# Designing a minibinder for a Bifidobacterium HAD family hydrolase

The target is a HAD family hydrolase from Bifidobacterium.

Target sequence: MVDDSSAPIVLLDFDGVLNAFPDAIGVRYEDVGVAPVVECRGRMTDDFGPERAFRLDGVETVRLGRRGGTWHLHWSRELAANLYGLAESGVIDLRWLSTWQPYVHILDGLLGWDPDVVHNTHWYDPLTGRGRMGGKLHAVVDEVTRQLRIADAGGRPRPIVWIDDEEASVANALMLHGHEGAGPMLLVNPLAFRGISRRQWACVRRFVADPPEGPVVIYSDTMHEDGVTADRLHDIDRLPDMTGHRGL

Starting binder sequence: MSLEEILKEVKKAKSADEAAKIVKENANADEMRKIIRNLMFAIDEVYDKDKELYDLIFEKMIKVTQVLMEKQ

Computed backbone of the complex, before any changes:
Amino acid sequence: MVDDSSAPIVLLDFDGVLNAFPDAIGVRYEDVGVAPVVECRGRMTDDFGPERAFRLDGVETVRLGRRGGTWHLHWSRELAANLYGLAESGVIDLRWLSTWQPYVHILDGLLGWDPDVVHNTHWYDPLTGRGRMGGKLHAVVDEVTRQLRIADAGGRPRPIVWIDDEEASVANALMLHGHEGAGPMLLVNPLAFRGISRRQWACVRRFVADPPEGPVVIYSDTMHEDGVTADRLHDIDRLPDMTGHRGL
Amino acid sequence: MSLEEILKEVKKAKSADEAAKIVKENANADEMRKIIRNLMFAIDEVYDKDKELYDLIFEKMIKVTQVLMEKQ
Repeated sequence: MVDDSSAPIVLLDFDGVLNAFPDAIGVRYEDVGVAPVVECRGRMTDDFGPERAFRLDGVETVRLGRRGGTWHLHWSRELAANLYGLAESGVIDLRWLSTWQPYVHILDGLLGWDPDVVHNTHWYDPLTGRGRMGGKLHAVVDEVTRQLRIADAGGRPRPIVWIDDEEASVANALMLHGHEGAGPMLLVNPLAFRGISRRQWACVRRFVADPPEGPVVIYSDTMHEDGVTADRLHDIDRLPDMTGHRGL
Repeated sequence: MSLEEILKEVKKAKSADEAAKIVKENANADEMRKIIRNLMFAIDEVYDKDKELYDLIFEKMIKVTQVLMEKQ
């Protein structure tokens, strides 16, 4: 059944979400999800250990045509399989929302994802760059607006999950929170150096299995992996410096 | 000011800083959420049509959200 109008919509980035950048902070790829403790910025941490992070056992180098460059990709095969399993079974409506938009067929091939199961969000024109300025927020707002129109017409708005290591921010969570008629949302902000953590993945599973009622936004980041309601965020809680990674 | 009047002034504002000042002086948190909701619809309506207006509304939305964050 290709029309599952009740399933939560999951808007998924690639870089910093599935494709991790531990090398940007001096953590070895082989240690992520394996070494219980690593040194990070002069401190020992378990943030990359097997109870917190998925192992980055998917490894590929890809060339994105003439202008897209060469990319060294490291992701979790386990996490990718778990996401696809939810999408294939119809539990979620999984959609790419990524600057990788023109190259999604490469990602699908690497992950073993059927493009008839996992769809690509067309949010910018790759030839002109139109729609890319200002980031992905307009595409998320577009989907929220569609769900609000459903609610205004007496229907049930679908829950939305947005997973993005940069744009699923505290500010965007607060902006999206609490609007009359909106369905529930989960924003997940992974640490780009490891991608979605095991606790964040558990948070996603709980949300899609039993979404809360009403227009609440739940926010999950490194400091609040299990998720908190957005209106309880008093300060910017993002402590790690995100500037060292290189995604699209 | 009524919410309708505040929203009208926010939409007239020529800068995001001006919009932020208007809401800081005139709106409570609940009204700011309603203003943000209206700006979300406005961005959606202009996305393909007018980049300068899109950018202005986007900046207003961000700045109003920052004011809302300060009240929490």

Every structure and binding outcome here is a prediction from computer models of the complex, not a measurement.

## 1. Met69Lys/Gln72Leu

Binder Met69, in helix 4, rests against the target's Ala171, Leu174 and Ile236, while Gln72 at the tip of the chain has no lasting contact. How does Met69Lys/Gln72Leu compare with the starting design?

It ranks lower, and the start remains the incumbent. The model cannot place the variant with confidence. Lysine may suit that nonpolar patch poorly, but either mutation could be responsible.

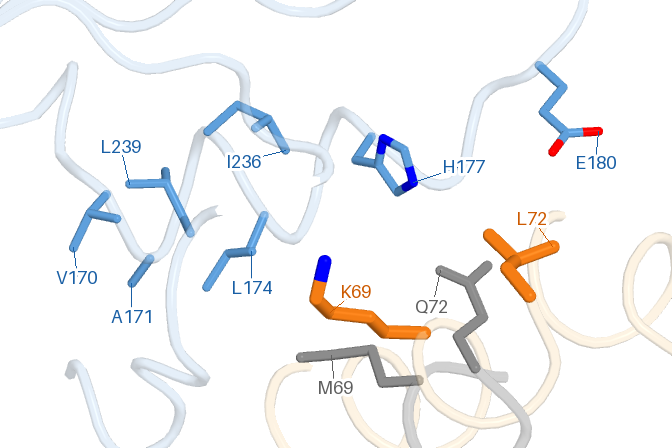
Met69Lys/Gln72Leu near target Ala171, Leu174 and Ile236, with old side chains in gray, new ones in orange and target residues in blue. Each close-up shows one of several predicted models, with close polar atoms joined by dashes; the text counts only contacts that most of the models share.

## 2. Arg33Thr/Asp44Glu

In binder helix 3, Arg33 shares a backbone hydrogen bond with target His179. Asp44 forms a salt bridge with target Arg149 but also lies near the like-charged Asp142. What does Arg33Thr/Asp44Glu do?

The pair ranks below the incumbent, with no reliable pose. Glutamate keeps the negative charge and lengthens its reach, while threonine is a poorer helix former than arginine. Either might contribute.

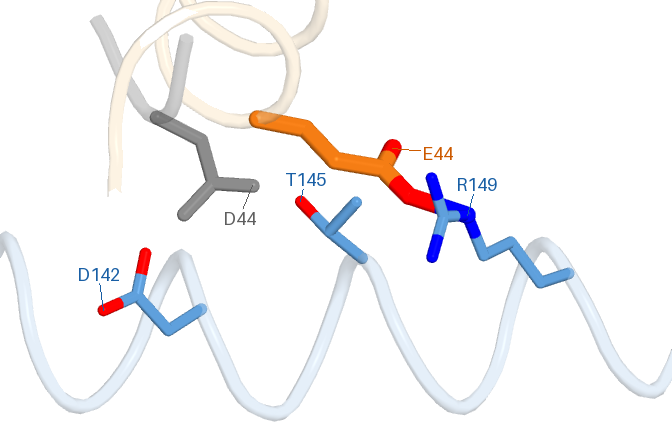
Asp44Glu with target Asp142, Thr145 and Arg149.

## 3. Tyr47Asn/Phe58Asn

Tyr47, in a binder loop, grazes target His138, and Phe58 in helix 4 leans on target Leu137. How does Tyr47Asn/Phe58Asn fare?

This variant ranks lower and has no dependable placement. Trading a ring for a small polar amide beside leucine plausibly costs hydrophobic contact, although the two mutations cannot be separated.

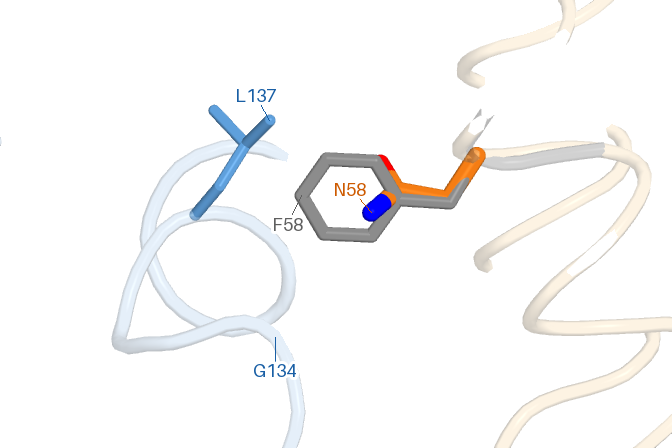
Phe58Asn laid onto the incumbent's pose, near target Gly134 and Leu137.

## 4. Met69Lys

Binder Met69 still lies against target Ala171, Leu174 and Ile236. What happens with Met69Lys alone?

Again the ranking is lower and the pose uncertain, so lysine is enough for a loss without Gln72Leu. Its positive charge may be unwelcome here, though no new contacts are available to confirm that.

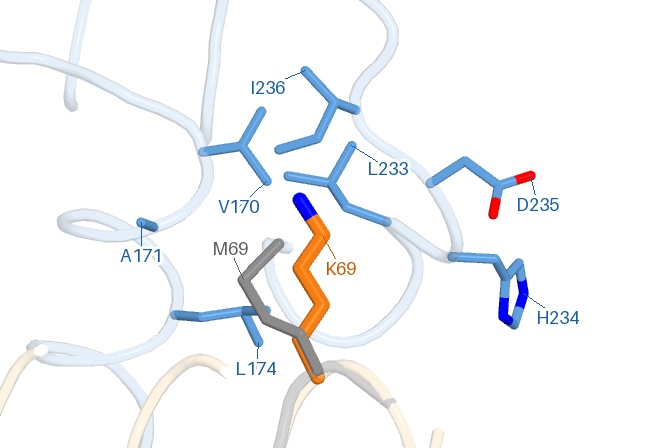
Met69Lys laid onto the incumbent's pose, near target Ala171, Leu174 and Ile236.

## 5. Arg37Leu/Tyr47His

From binder helix 3, Arg37 lies along target Leu148 and His179 and hydrogen-bonds to the backbone of Glu180. Binder Tyr47 only brushes target His138. Where does Arg37Leu/Tyr47His rank?

It ranks beneath the incumbent, and no convincing complex emerges. Leucine's side chain cannot donate arginine's hydrogen bond, a possible cause, but the histidine may matter too.

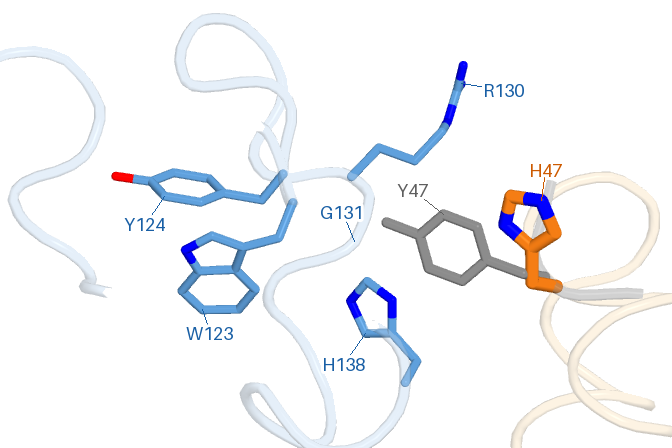
Tyr47His laid onto the incumbent's pose, near target Arg130 and His138.

## 6. Asp44Asn/Met69Glu

Binder Asp44 sits between an attractive target charge, Arg149, and a repulsive one, Asp142. Met69 covers the patch around target Leu174. What comes of Asp44Asn/Met69Glu?

The variant ranks far higher and becomes the incumbent. The pose shifts: Asn44 meets target Val141 and Asp142 and hydrogen-bonds to Thr145, while Glu69 keeps contact with Leu174. Binder Asp48 now reaches target Arg130, and binder Thr65 reaches Leu174.

Removing the repulsion from Asp142 may outweigh the lost salt bridge, but neither mutation can take the credit alone. Methionine is evidently not essential at position 69.

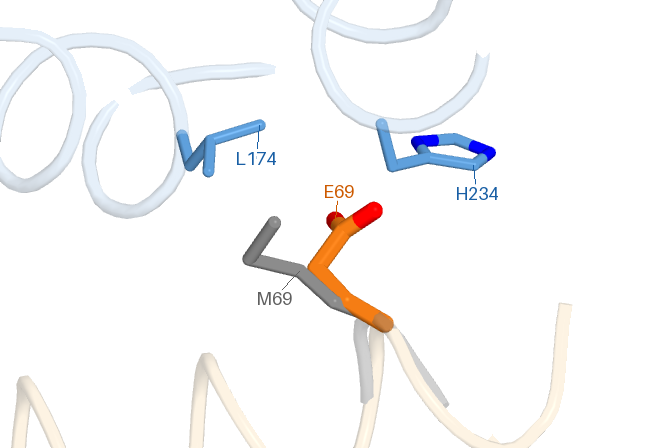
Met69Glu near target Leu174 and His234, with the old binder laid onto the new pose.

## 7. Lys51Glu

In the new incumbent, Lys51 of helix 4 touches target Met133. What is the effect of reversing its charge with Lys51Glu?

The ranking is far lower, and the model finds no trustworthy pose. A contact with uncharged methionine does little to explain so large a drop. Lysine's longer chain or its positive charge may be important.

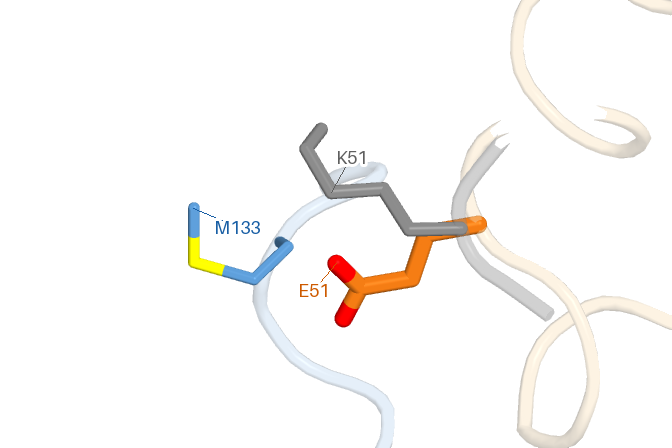
Lys51Glu beside target Met133.

## 8. Met40Ala/Ile43Leu

Binder Met40 in helix 3 nestles among target Val141, Val144 and His179, while Ile43 just skims Val141. How does the interface respond to Met40Ala/Ile43Leu?

This pair ranks much lower, without a settled pose. Alanine would probably leave a gap where methionine sat, though a contribution from Ile43Leu cannot be excluded.

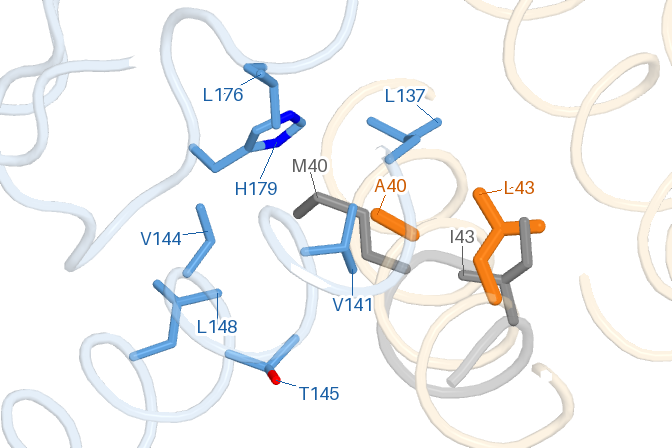
Met40Ala/Ile43Leu laid onto the incumbent's pose, near target Val141, Val144 and His179.

## 9. Ile36Val/Phe41Glu

Also in binder helix 3, Ile36 contacts target His179, and Phe41 lies across target Thr145, Leu148 and Arg149. What follows from Ile36Val/Phe41Glu?

It ranks well below the incumbent and cannot be positioned reliably. Glutamate could in principle pair with Arg149, but it would not replace the ring's broad nonpolar surface. The shorter valine may add to the loss.

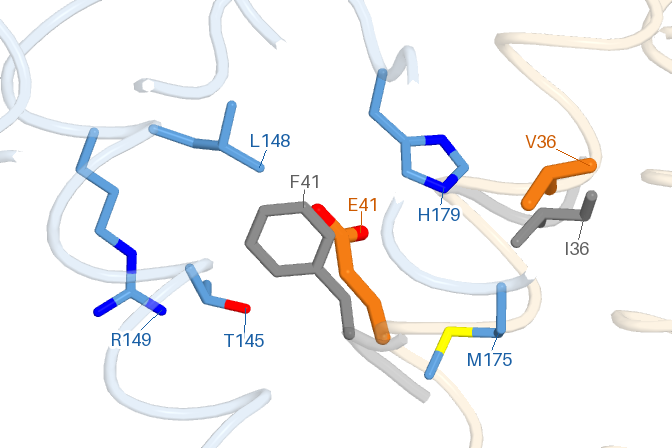
Ile36Val/Phe41Glu with target Thr145, Leu148, Arg149 and His179.

## 10. Asn44Ser/Met61Tyr

Binder Asn44 touches target Val141 and Asp142 and hydrogen-bonds to Thr145. Met61, in helix 4, rests on target Met175. How does Asn44Ser/Met61Tyr compare?

It ranks far higher and takes over as the incumbent, in a shifted pose. Ser44 hydrogen-bonds to target Arg149, while Tyr61 lies against target Val141 and His179 and hydrogen-bonds to that histidine. Binder Arg37, Met40 and Phe58 gain contact with target Glu180, Leu148 and His138, respectively. Binder Arg33 gives up its hydrogen bonds to target His177 and His179, and binder Ile36 leaves His179.

Tyrosine's ring and hydroxyl seem well matched to a partly nonpolar, partly polar site, and serine engages Arg149 without bringing back a negative charge. The gain belongs to the pair.

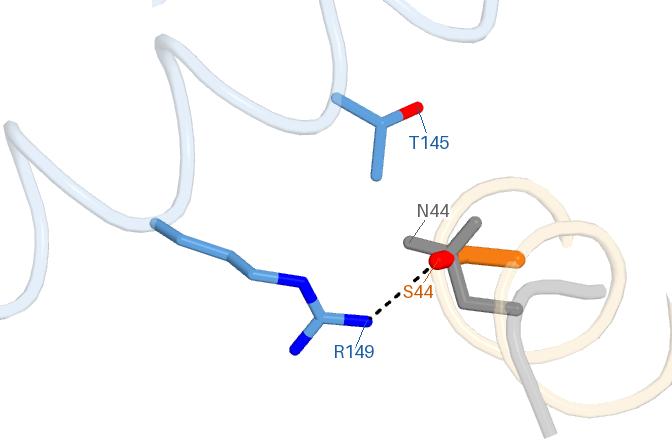
Asn44Ser near target Thr145 and Arg149, with the old binder laid onto the new pose.

## 11. Met40Phe

Binder Met40 is now surrounded by target Val141, Val144, Leu148 and His179. What does Met40Phe do in this space?

The variant ranks far lower, and its placement is uncertain. Both side chains are hydrophobic, so shape is the likely issue: a rigid ring may not fit where flexible methionine does.

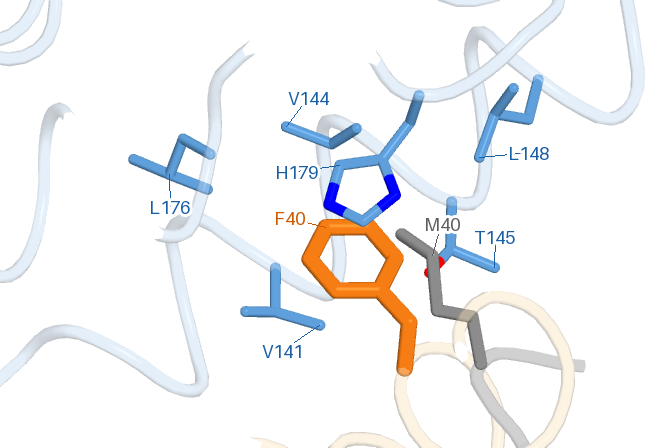
Met40Phe among target Val141, Val144, Leu148 and His179.

## 12. Arg37Pro/Glu69Tyr

Binder Arg37 forms a salt bridge with target Asp152 and a hydrogen bond to the backbone of Glu180. Binder Glu69 touches target Leu174 and His234. What results from Arg37Pro/Glu69Tyr?

The result is a much lower ranking. Pro37 makes only glancing contact with target Leu148 and Glu180, and Tyr69 keeps Leu174 but loses His234. Binder Ile36 returns to target His179. Proline removes arginine's polar bonds and may distort helix 3, making it the likelier cause, though it is not tested alone.

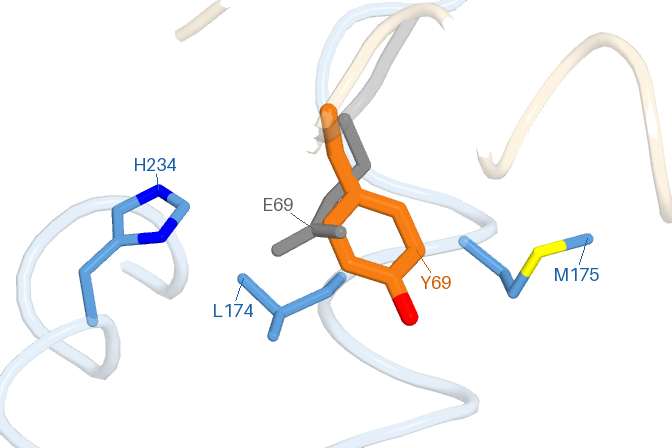
Glu69Tyr with target Leu174, Met175 and His234.

## 13. Tyr47Lys

In the incumbent, the binder's loop residue Tyr47 has no persistent contact with the target. Does Tyr47Lys change the ranking?

Yes, it ranks higher and becomes the incumbent. Lys47 reaches target Asp142 and forms a salt bridge. Binder Tyr54 also gains contact and a hydrogen bond with target His138, while binder Met40 loses touch with Val141. The likely benefit is charge complementarity with the same aspartate that lay near binder Asp44 at the start.

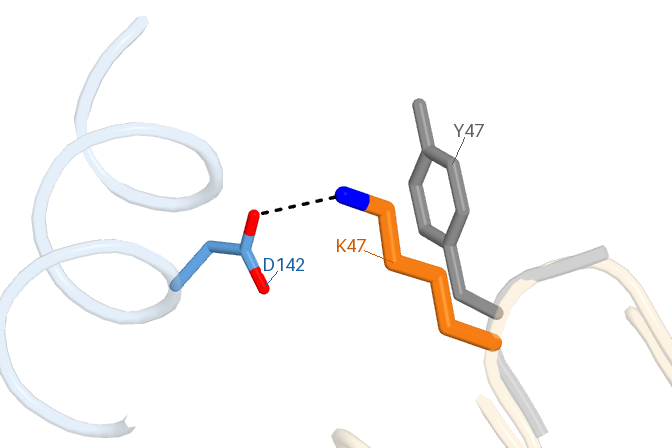
Tyr47Lys beside target Asp142.

## 14. Phe41Asn

Binder Phe41 continues to cover target Thr145, Leu148 and Arg149. How does Phe41Asn fare?

It ranks far beneath the incumbent. Asn41 only grazes Thr145. Binder Arg37 and Met40 pick up target Leu148 and Thr145, respectively, and binder Asp55 pairs with target Arg130. However, the binder loses Lys34's salt bridge and Arg37's packing with target Glu180, along with Tyr54's hydrogen bond to His138. The ring appears to seat helix 3 in a way that a small polar group cannot.

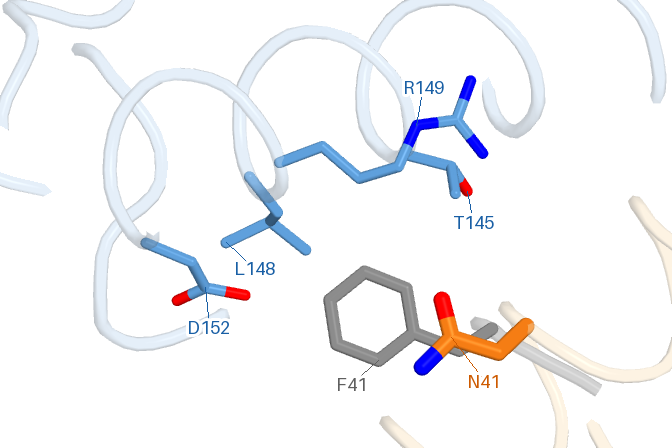
Phe41Asn with target Thr145, Leu148, Arg149 and Asp152.

## 15. Phe58Val

Binder Phe58 now spans target Leu137, His138 and Val141. What happens with Phe58Val?

The ranking falls far lower, with no credible pose. Valine is hydrophobic but probably too short to cover this surface, and it favors helices less. Together with the earlier asparagine variant, this suggests a need for a large side chain.

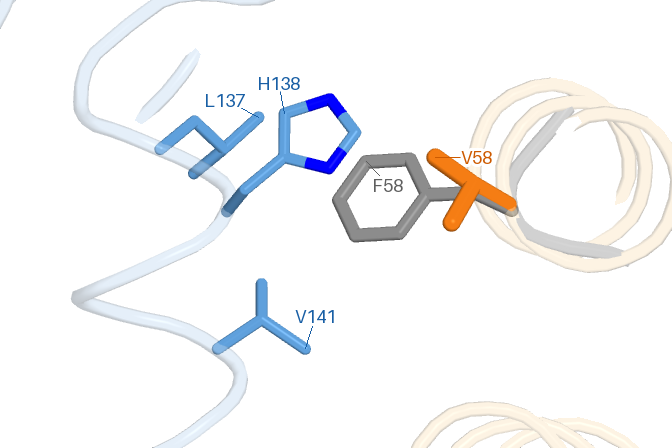
Phe58Val laid onto the incumbent's pose, near target Leu137, His138 and Val141.

## 16. Met40Gln

Binder Met40 sits against target Val144, Leu148 and His179. Where does Met40Gln, with its similar length, rank?

It ranks much lower, and the model cannot settle on a complex. A polar amide is probably costly to bury beside valine and leucine. Along with the alanine and phenylalanine variants, this suggests that size, flexibility and nonpolar character all matter here.

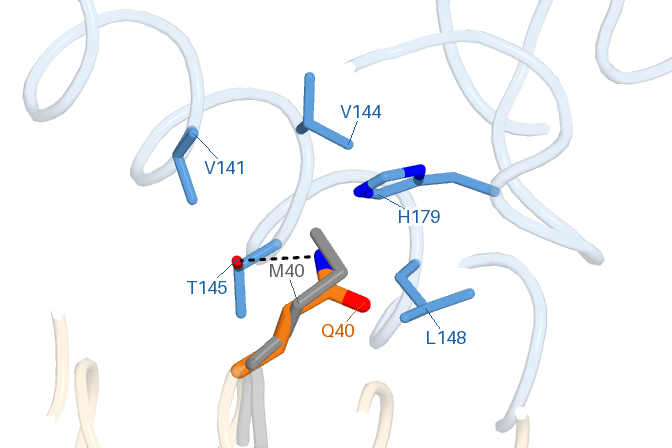
Met40Gln among target Val141, Val144, Leu148 and His179.

## The resulting design

The best design is the incumbent from variant 13, which carries Asp44Ser/Tyr47Lys/Met61Tyr/Met69Glu relative to the start. It ranks far higher than the starting design, and its interface is predicted with confidence.

Final binder sequence: MSLEEILKEVKKAKSADEAAKIVKENANADEMRKIIRNLMFAISEVKDKDKELYDLIFEKYIKVTQVLEEKQ

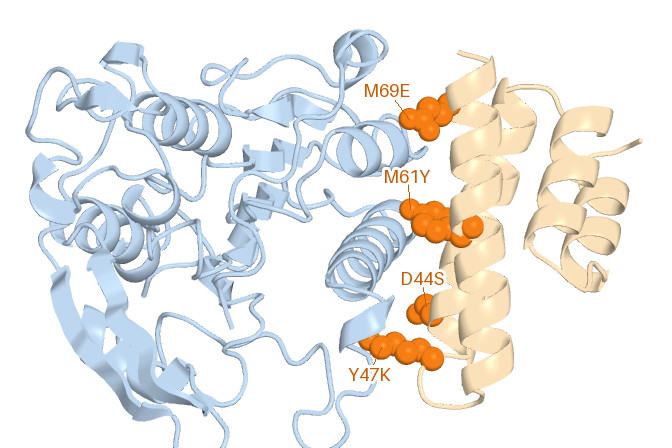
The whole final complex, with the target in pale blue, the binder in pale orange and side chains that differ from the start as orange spheres.

## What this target wants from a binder

The predictions favor a hydrophobic center built from binder helices 3 and 4. Flexible Met40 fits against target Val144, Leu148 and His179, while the rings of Phe41 and Phe58 cover the surfaces around target Leu148 and Leu137. Single mutations support all three positions. Tyr61, introduced as part of a pair, adds a ring against target Val141 and Met175 and a hydrogen bond to His179. Binder Ile62 and Thr65 also meet Met175, and Glu69 meets Leu174.

Around that center, the models favor positive side chains facing the target's acids: Lys47 with Asp142, Arg37 with Asp152, and Lys34 with Glu180. Of these, only Lys47 is tested on its own. Position 44 appears best served by a small, neutral polar residue, and binder Tyr54 supplies a hydrogen bond to target His138.

The predictions argue against polar or bulky replacements at 40, small or polar ones at 41 and 58, glutamate at 51 and, in the starting design, lysine at 69. Paired mutations give weaker grounds for avoiding alanine at 40, a negative charge at 44 and the loss of arginine at 37.